# Tuning a minibinder against a bacterial DUF4440 domain-containing protein

How can a helical binder cover aromatic rings while satisfying the charges and exposed backbone around them? A site on a bacterial DUF4440 domain-containing protein poses this problem: burying nonpolar surface is favorable, but polar groups that lose their water need new partners.

Target sequence: MKMQPALRDHQSAETMNELRALNARFIHNFVTSDVPAHDAILHPSFINIWPTGQRWDRATYLKYWATAFDPEVIVYWDVRDELITVVGDVALVRSTNKYTRRDGSEVTGMTTYTDTYLFENGAWKCIQAQLTAVAPEHYPADDTIVSVYIEGKLQPRAS

Starting 73-residue minibinder: SENEREQERMNAALDIAENLAKYLVFGDRKALAEALKIAAKELPKFTEDSFAQLAMFTGRVVMKFARRKRKAQ

Structure prediction before any mutation:
Amino acid sequence: MKMQPALRDHQSAETMNELRALNARFIHNFVTSDVPAHDAILHPSFINIWPTGQRWDRATYLKYWATAFDPEVIVYWDVRDELITVVGDVALVRSTNKYTRRDGSEVTGMTTYTDTYLFENGAWKCIQAQLTAVAPEHYPADDTIVSVYIEGKLQPRAS
Amino acid sequence: SENEREQERMNAALDIAENLAKYLVFGDRKALAEALKIAAKELPKFTEDSFAQLAMFTGRVVMKFARRKRKAQ
């Protein structure tokens, strides 16, 4: 009846570290346009839901990154306010990205990603990414930042 | 399903955009031929949204390739 804290913490800690690494990998793939690495972490049934509600299947999503996306427009990109929830074989990996894009003129904003991972055959694969545009009054504070990219390059961690 | 058809139209739009951009920025005549071949087959299936997506994607890929060309000079 009573669960052993050490056993639960071990399982939870290992899983959380793996999911944090996958989130870091997901963002790195995006910022650097590493399409093969991105392909490797997506579930066969992956769907991306844009802030407009538009849905892209796996093939269209990956083709967009391979063709129409240009990582050189990314001036600044961070990962902040990371919140990971695991329920059985499902994980909700949520984080917010502040970005500045150079696309004619500089555009700064924030988007929250809710990435759903499914554990199958010994691995977590992202089965859905859902994006929510964040209104300025809801921007997460800078002290929640876990990583920063400047001109596509991951910056050294601040301790 | 309608979602599957929408995905196919978006995939076609991306392919056309990439090939058009190769022609427009680099003078790649083989890419132009490929874009026209895909367009002949797929454009009859396009919706108003599909044409808007094609226009948007083409602009993005042209800018991407133009940046690449400038850096190579």

All structures and binding outcomes here are computational estimates, and none has been measured. The binder meets the target through helices 1 and 3. Every mutation is in the binder, and each mutant is built on and compared with the current lead, the best design so far.

## 1. Gln7Asn

Gln7, in helix 1, hydrogen-bonds to target Thr60 and the backbone of Arg55 and Asp57, and rests against Trp56. Shortening it to asparagine gives a large predicted gain, and the mutant becomes the current lead. Asn7 keeps these contacts and adds a backbone-mediated hydrogen bond with Thr60, suggesting that the shorter amide fits more precisely.

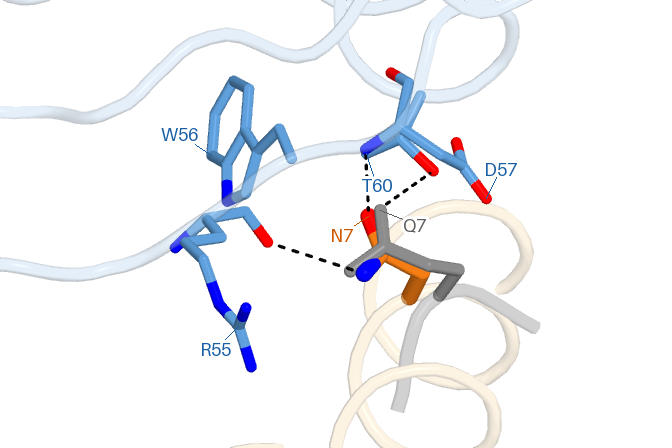
Gln7Asn beside target Arg55, Trp56, Asp57 and Thr60, with the old side chain gray, the new one orange and target residues blue. Throughout, dashed lines are the polar contacts of just the one model drawn; some don't hold up in repeat predictions, and the text doesn't count them.

## 2. Arg60Met

Arg60, in helix 3, hydrogen-bonds to target Tyr64 and pairs with Asp103. The methionine mutant is a better predicted binder and is carried forward. Met60 lies against target Tyr64 and Ala68, while binder Arg67 takes over the salt bridge. Nonpolar contact is apparently gained without leaving Asp103 unpaired.

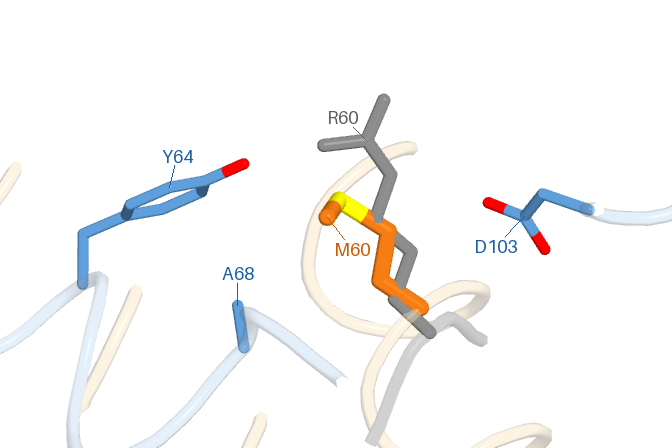
Arg60Met with target Tyr64, Ala68 and Asp103.

## 3. Lys64Tyr

Lys64, in helix 3, hydrogen-bonds to the backbone of target Thr67 and Phe69 and touches Asp70. With tyrosine, computed binding goes down sharply. No reliable complex emerges, perhaps because a rigid, neutral ring cannot replace a flexible chain ending in a charged donor.

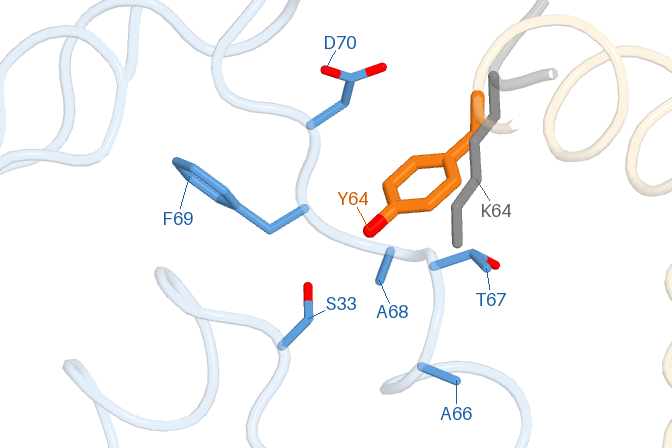
Lys64Tyr with target Thr67, Phe69 and Asp70.

## 4. Asn7Tyr

Tyrosine replaces Asn7, which bonds to target Arg55, Asp57 and Thr60. The predicted effect is strongly negative. The binder cannot be placed with confidence, and the ring is probably too large for the amide's niche.

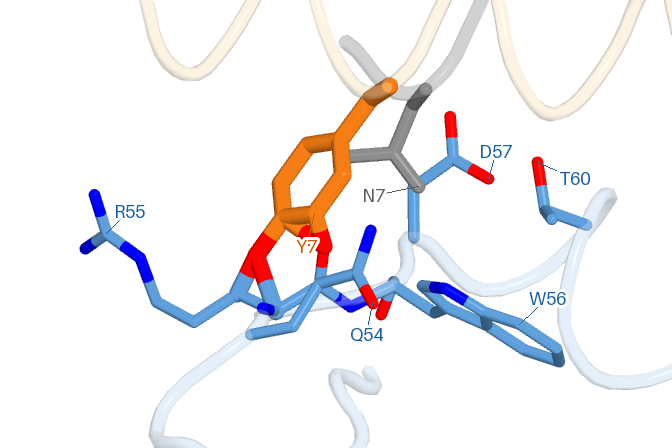
Asn7Tyr with target Arg55, Trp56, Asp57 and Thr60.

## 5. Val61Leu

Val61, in helix 3, touches target Ala68. The leucine mutant is a poorer predicted binder. Leu61 also reaches target Thr67, but binder Asn7 loses its bond to target Arg55, and binder Arg67 its bridge to Asp103. The extra bulk may nudge the helices out of position.

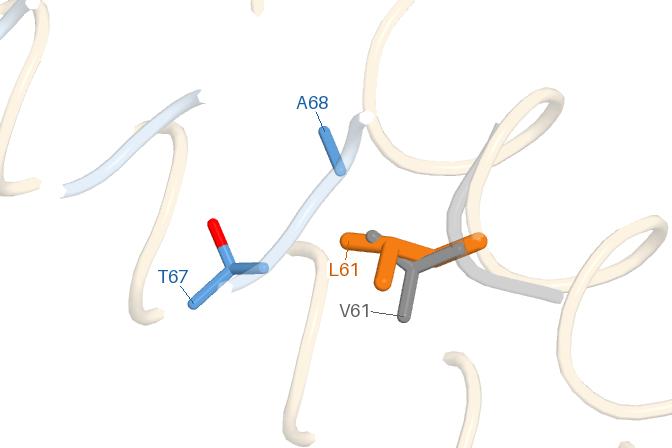
Val61Leu with target Thr67 and Ala68.

## 6. Gln53Val

Gln53, in helix 3, only grazes target Gln54. Valine brings a large predicted loss. Val53 meets target Trp56, but binder Phe57 loses that ring, and binder Asn11 and Glu18 lose packing against target Lys63 and Thr67, respectively. The new contact seems to compete with existing ones.

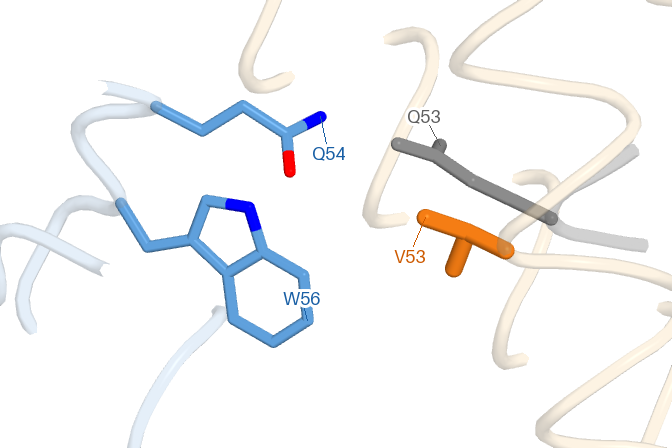
Gln53Val with target Gln54 and Trp56.

## 7. Lys64Leu

Leucine replaces Lys64, the donor to the backbone of target Thr67 and Phe69. This is predicted to be very harmful. No dependable binding mode is found, plausibly because leucine's side chain offers neither charge nor hydrogen bonds.

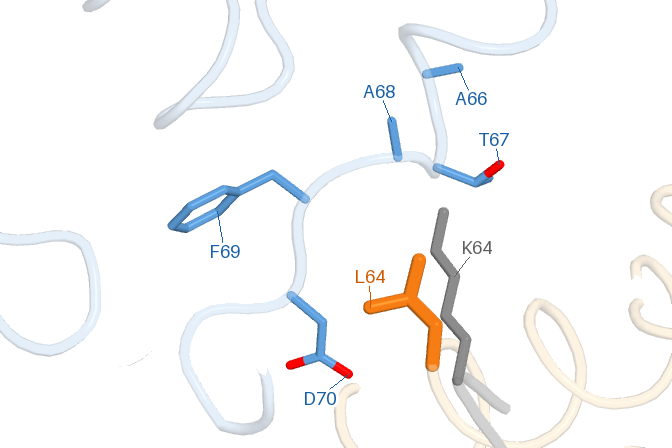
Lys64Leu with target Thr67, Phe69 and Asp70.

## 8. Gln53Leu

Gln53, in faint contact with target Gln54, now becomes leucine. Computed binding falls steeply. Leu53 touches target Trp56 and the binder shifts, its Glu18, Phe57 and Val61 losing target Thr67, Trp56 and Ala68, respectively. As with valine, a nonpolar group here appears to disturb the wider fit.

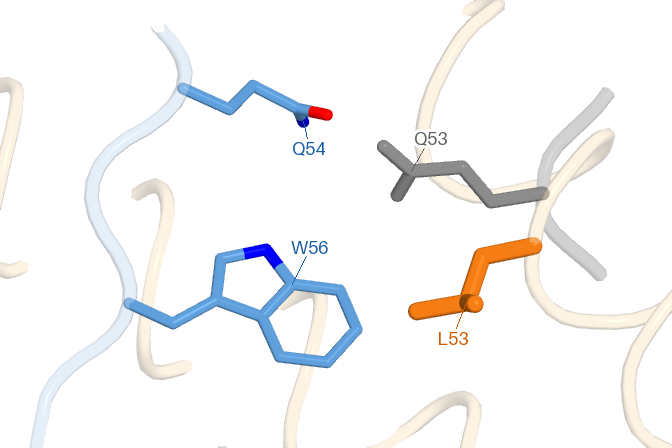
Gln53Leu with target Gln54 and Trp56.

## 9. Leu14Met and Glu18Asn

In helix 1, Leu14 sits against target Lys63 and Tyr64, and Glu18 against target Thr67. Changing them to methionine and asparagine has a negative predicted effect. Both keep their partners and Met14 adds target Thr60, but binder Phe57 trades target Trp56 for Ala68. That rearrangement may be costly, though neither mutation can be blamed alone.

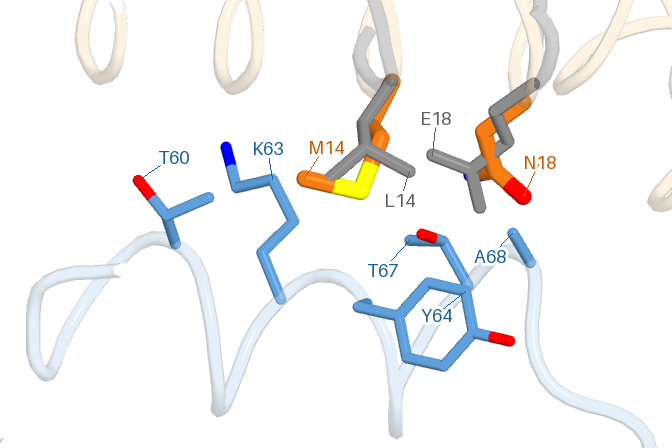
Leu14Met and Glu18Asn with target Thr60, Lys63, Tyr64 and Thr67.

## 10. Lys64Ile

Isoleucine takes the place of Lys64 beside target Thr67, Phe69 and Asp70. The mutant is a far poorer predicted binder. It has no trustworthy docked structure, consistent with a hydrocarbon being unsuited to this polar patch.

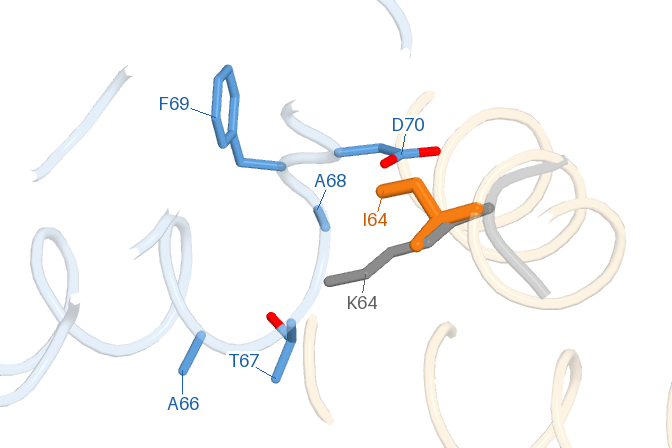
Lys64Ile laid onto the current lead's pose, with target Thr67, Phe69 and Asp70.

## 11. Phe57Trp

Phe57, in helix 3, contacts target Trp56 and Tyr64. Enlarging it to tryptophan is predicted to be harmful. Trp57 touches target Tyr64 and Ala68 but leaves Trp56, while binder Met60 loses both its partners and Asn7 its bond to target Arg55. The larger ring probably crowds its neighbors.

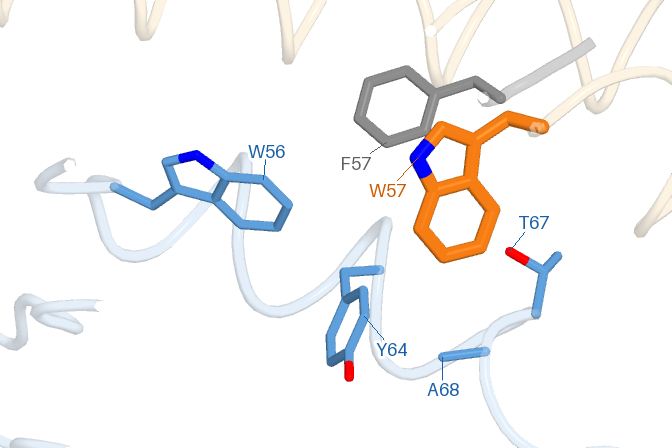
Phe57Trp with target Trp56, Tyr64 and Ala68.

## 12. Asn7Asp

Asn7, bonded to target Arg55, Asp57 and Thr60, becomes the similarly shaped aspartate. The predicted loss is large, and the model yields no convincing complex. Aspartate lacks the amide's donor and would bring negative charge near target Asp57; either could explain the result.

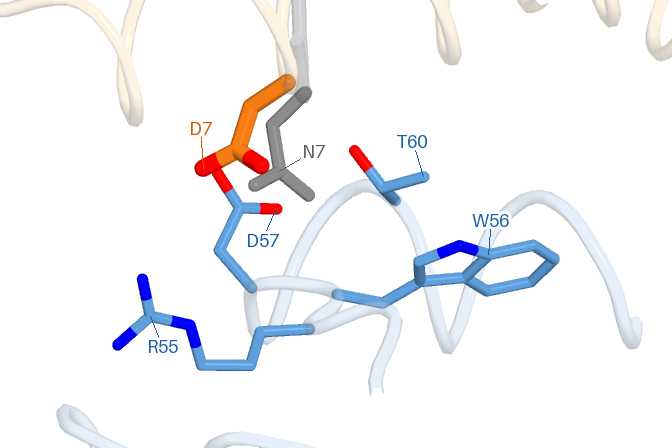
Asn7Asp laid onto the current lead's pose, with target Arg55, Trp56, Asp57 and Thr60.

## 13. Lys64Asn

Asparagine replaces Lys64, which bonds to the target backbone and leans on Phe69 and Asp70. Computed binding again drops greatly. Asn64 preserves the hydrogen bonds to target Thr67 and Phe69, so these alone seem insufficient. It loses the packing against Phe69, suggesting that lysine's length, its charge near Asp70, or both also matter.

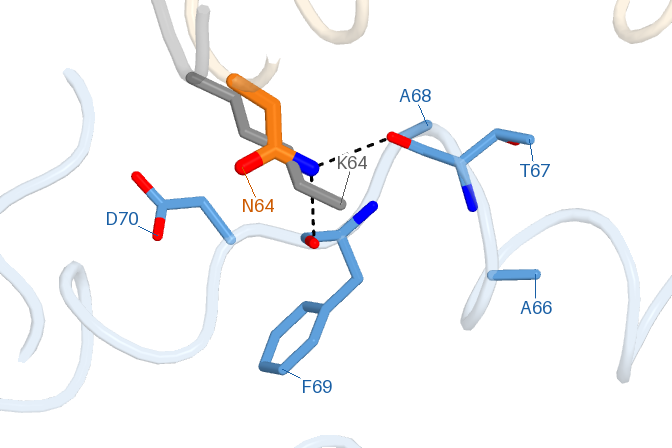
Lys64Asn with target Thr67, Phe69 and Asp70.

## 14. Met10Ile

Met10, in helix 1, lies on target Trp56. Isoleucine is predicted to be helpful and joins the current lead. Ile10 touches both Trp56 and Thr60, and binder Glu6 now reaches target Gln54. The compact, branched side chain may fill this space more snugly.

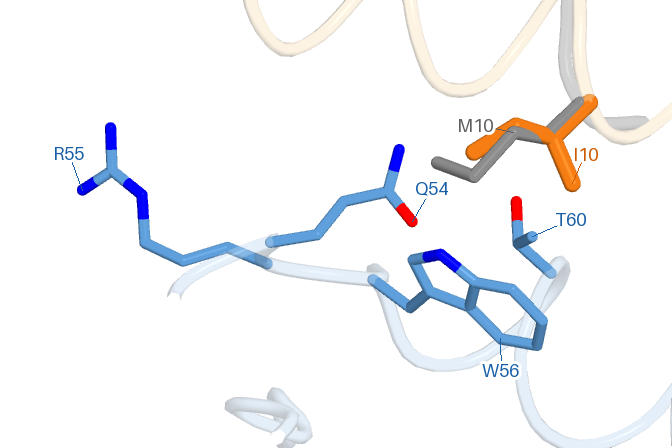
Met10Ile with target Gln54, Trp56 and Thr60.

## 15. Asn11Arg and Phe26Tyr

In helix 1, Asn11 hydrogen-bonds to target Thr60 and touches Lys63, whereas Phe26 has no persistent target contact. With arginine and tyrosine in their places, computed binding goes up, and both mutations are kept. Arg11 retains those partners, touches target Ala59 and forms a salt bridge with Asp57, although binder Arg68 loses its bridges to target Asp70 and Glu72. Tyr26 makes no lasting contact, so the new salt bridge is a plausible explanation, but the two mutations are not tested separately.

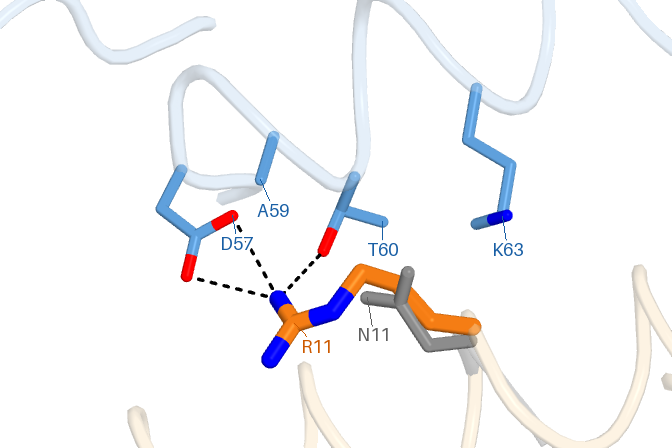
Asn11Arg with target Asp57, Ala59, Thr60 and Lys63.

## 16. Asn7Glu and Lys64Arg

Asn7 bonds to the target backbone at Arg55 and Asp57, and Lys64 does so at Thr67 and Phe69. Substituting glutamate and arginine has a strongly negative predicted effect, leaving the binder's placement uncertain. An acid at position 7 may suffice, as Asn7Asp suggests, so arginine's own effect remains unknown.

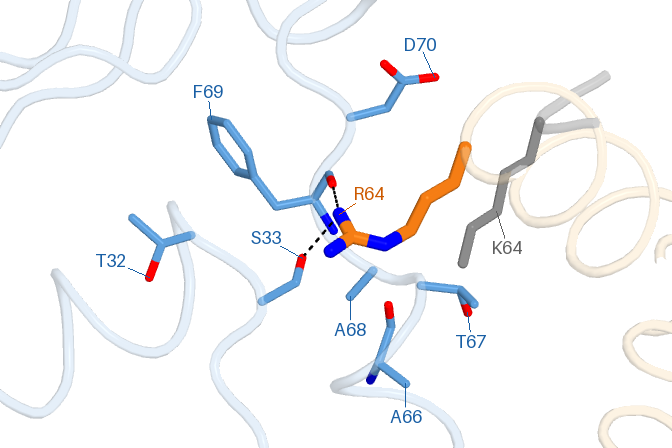
Lys64Arg with target Thr67, Phe69 and Asp70.

## 17. Asp15Pro

Asp15, in helix 1, forms a salt bridge with target Lys63. The proline mutant is a much poorer predicted binder, with no credible bound arrangement. Proline removes the charge and, lacking a backbone NH, probably distorts the helix too.

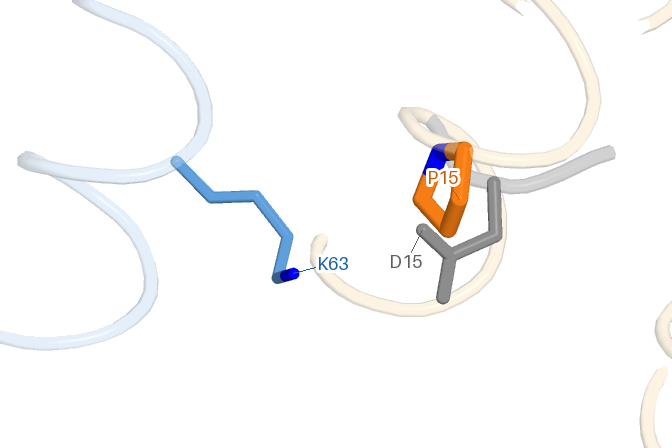
Asp15Pro with target Lys63.

## 18. Leu14Tyr

Leu14 nestles against target Lys63 and Tyr64. Tyrosine produces a large predicted loss. Tyr14 adds hydrogen bonds to target Thr67 and the Lys63 backbone, but binder Met60 and Val61 lose target Ala68, and binder Glu18 loses Thr67. The ring seems to gain its bonds at the expense of neighboring packing.

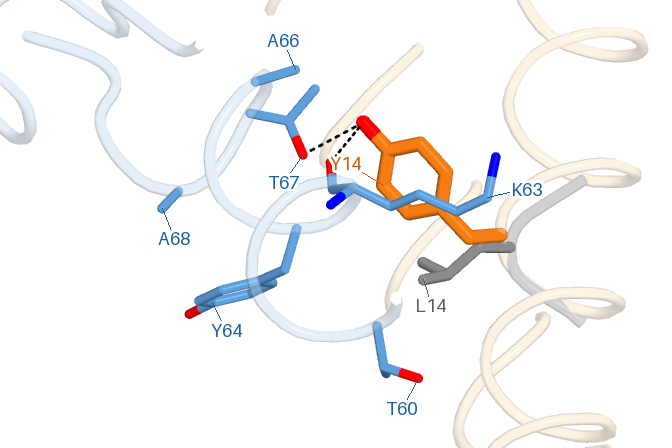
Leu14Tyr with target Lys63, Tyr64, Thr67 and Ala68.

## What this target wants from a binder

The best design combines Gln7Asn, Met10Ile, Asn11Arg, Phe26Tyr and Arg60Met. It is a far better predicted binder than the start, with a confidently modelled interface.

Final sequence: SENERENERIRAALDIAENLAKYLVYGDRKALAEALKIAAKELPKFTEDSFAQLAMFTGMVVMKFARRKRKAQ

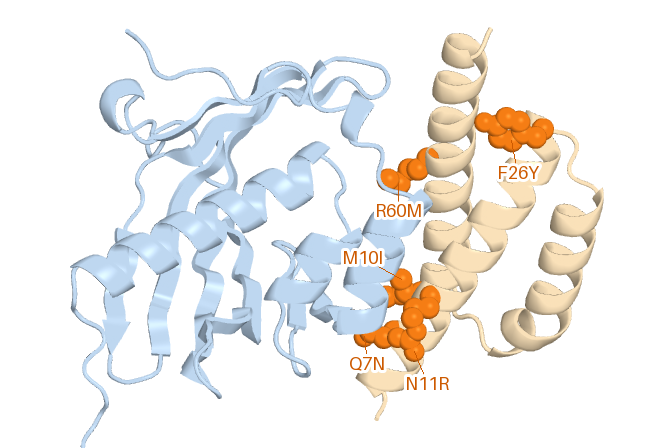
The final complex, with the target pale blue, the binder pale orange and side chains that differ from the start as orange spheres.

The predictions favor two polar anchors on the target's backbone. Binder position 7 suits a short, neutral amide directed at target Arg55, Asp57 and Thr60. Position 64 suits lysine, reaching target Thr67 and Phe69 beside Asp70.

Between the anchors, they favor closely fitted nonpolar side chains: binder Ile10, Leu14, Phe57, Met60 and Val61 cover target Trp56, Tyr64 and Ala68. Around this patch, binder Arg11, Asp15, Arg67 and Lys71 pair with target Asp57, Lys63, Asp70 and Glu72, respectively, although the value of each bridge is not isolated.

The predictions disfavor an acid or a bulky ring at binder position 7, neutral replacements at 64, larger residues at 14, 57 and 61, aliphatic residues at 53, and proline at 15. A new contact tends to help predicted binding when the anchors and surrounding packing survive it.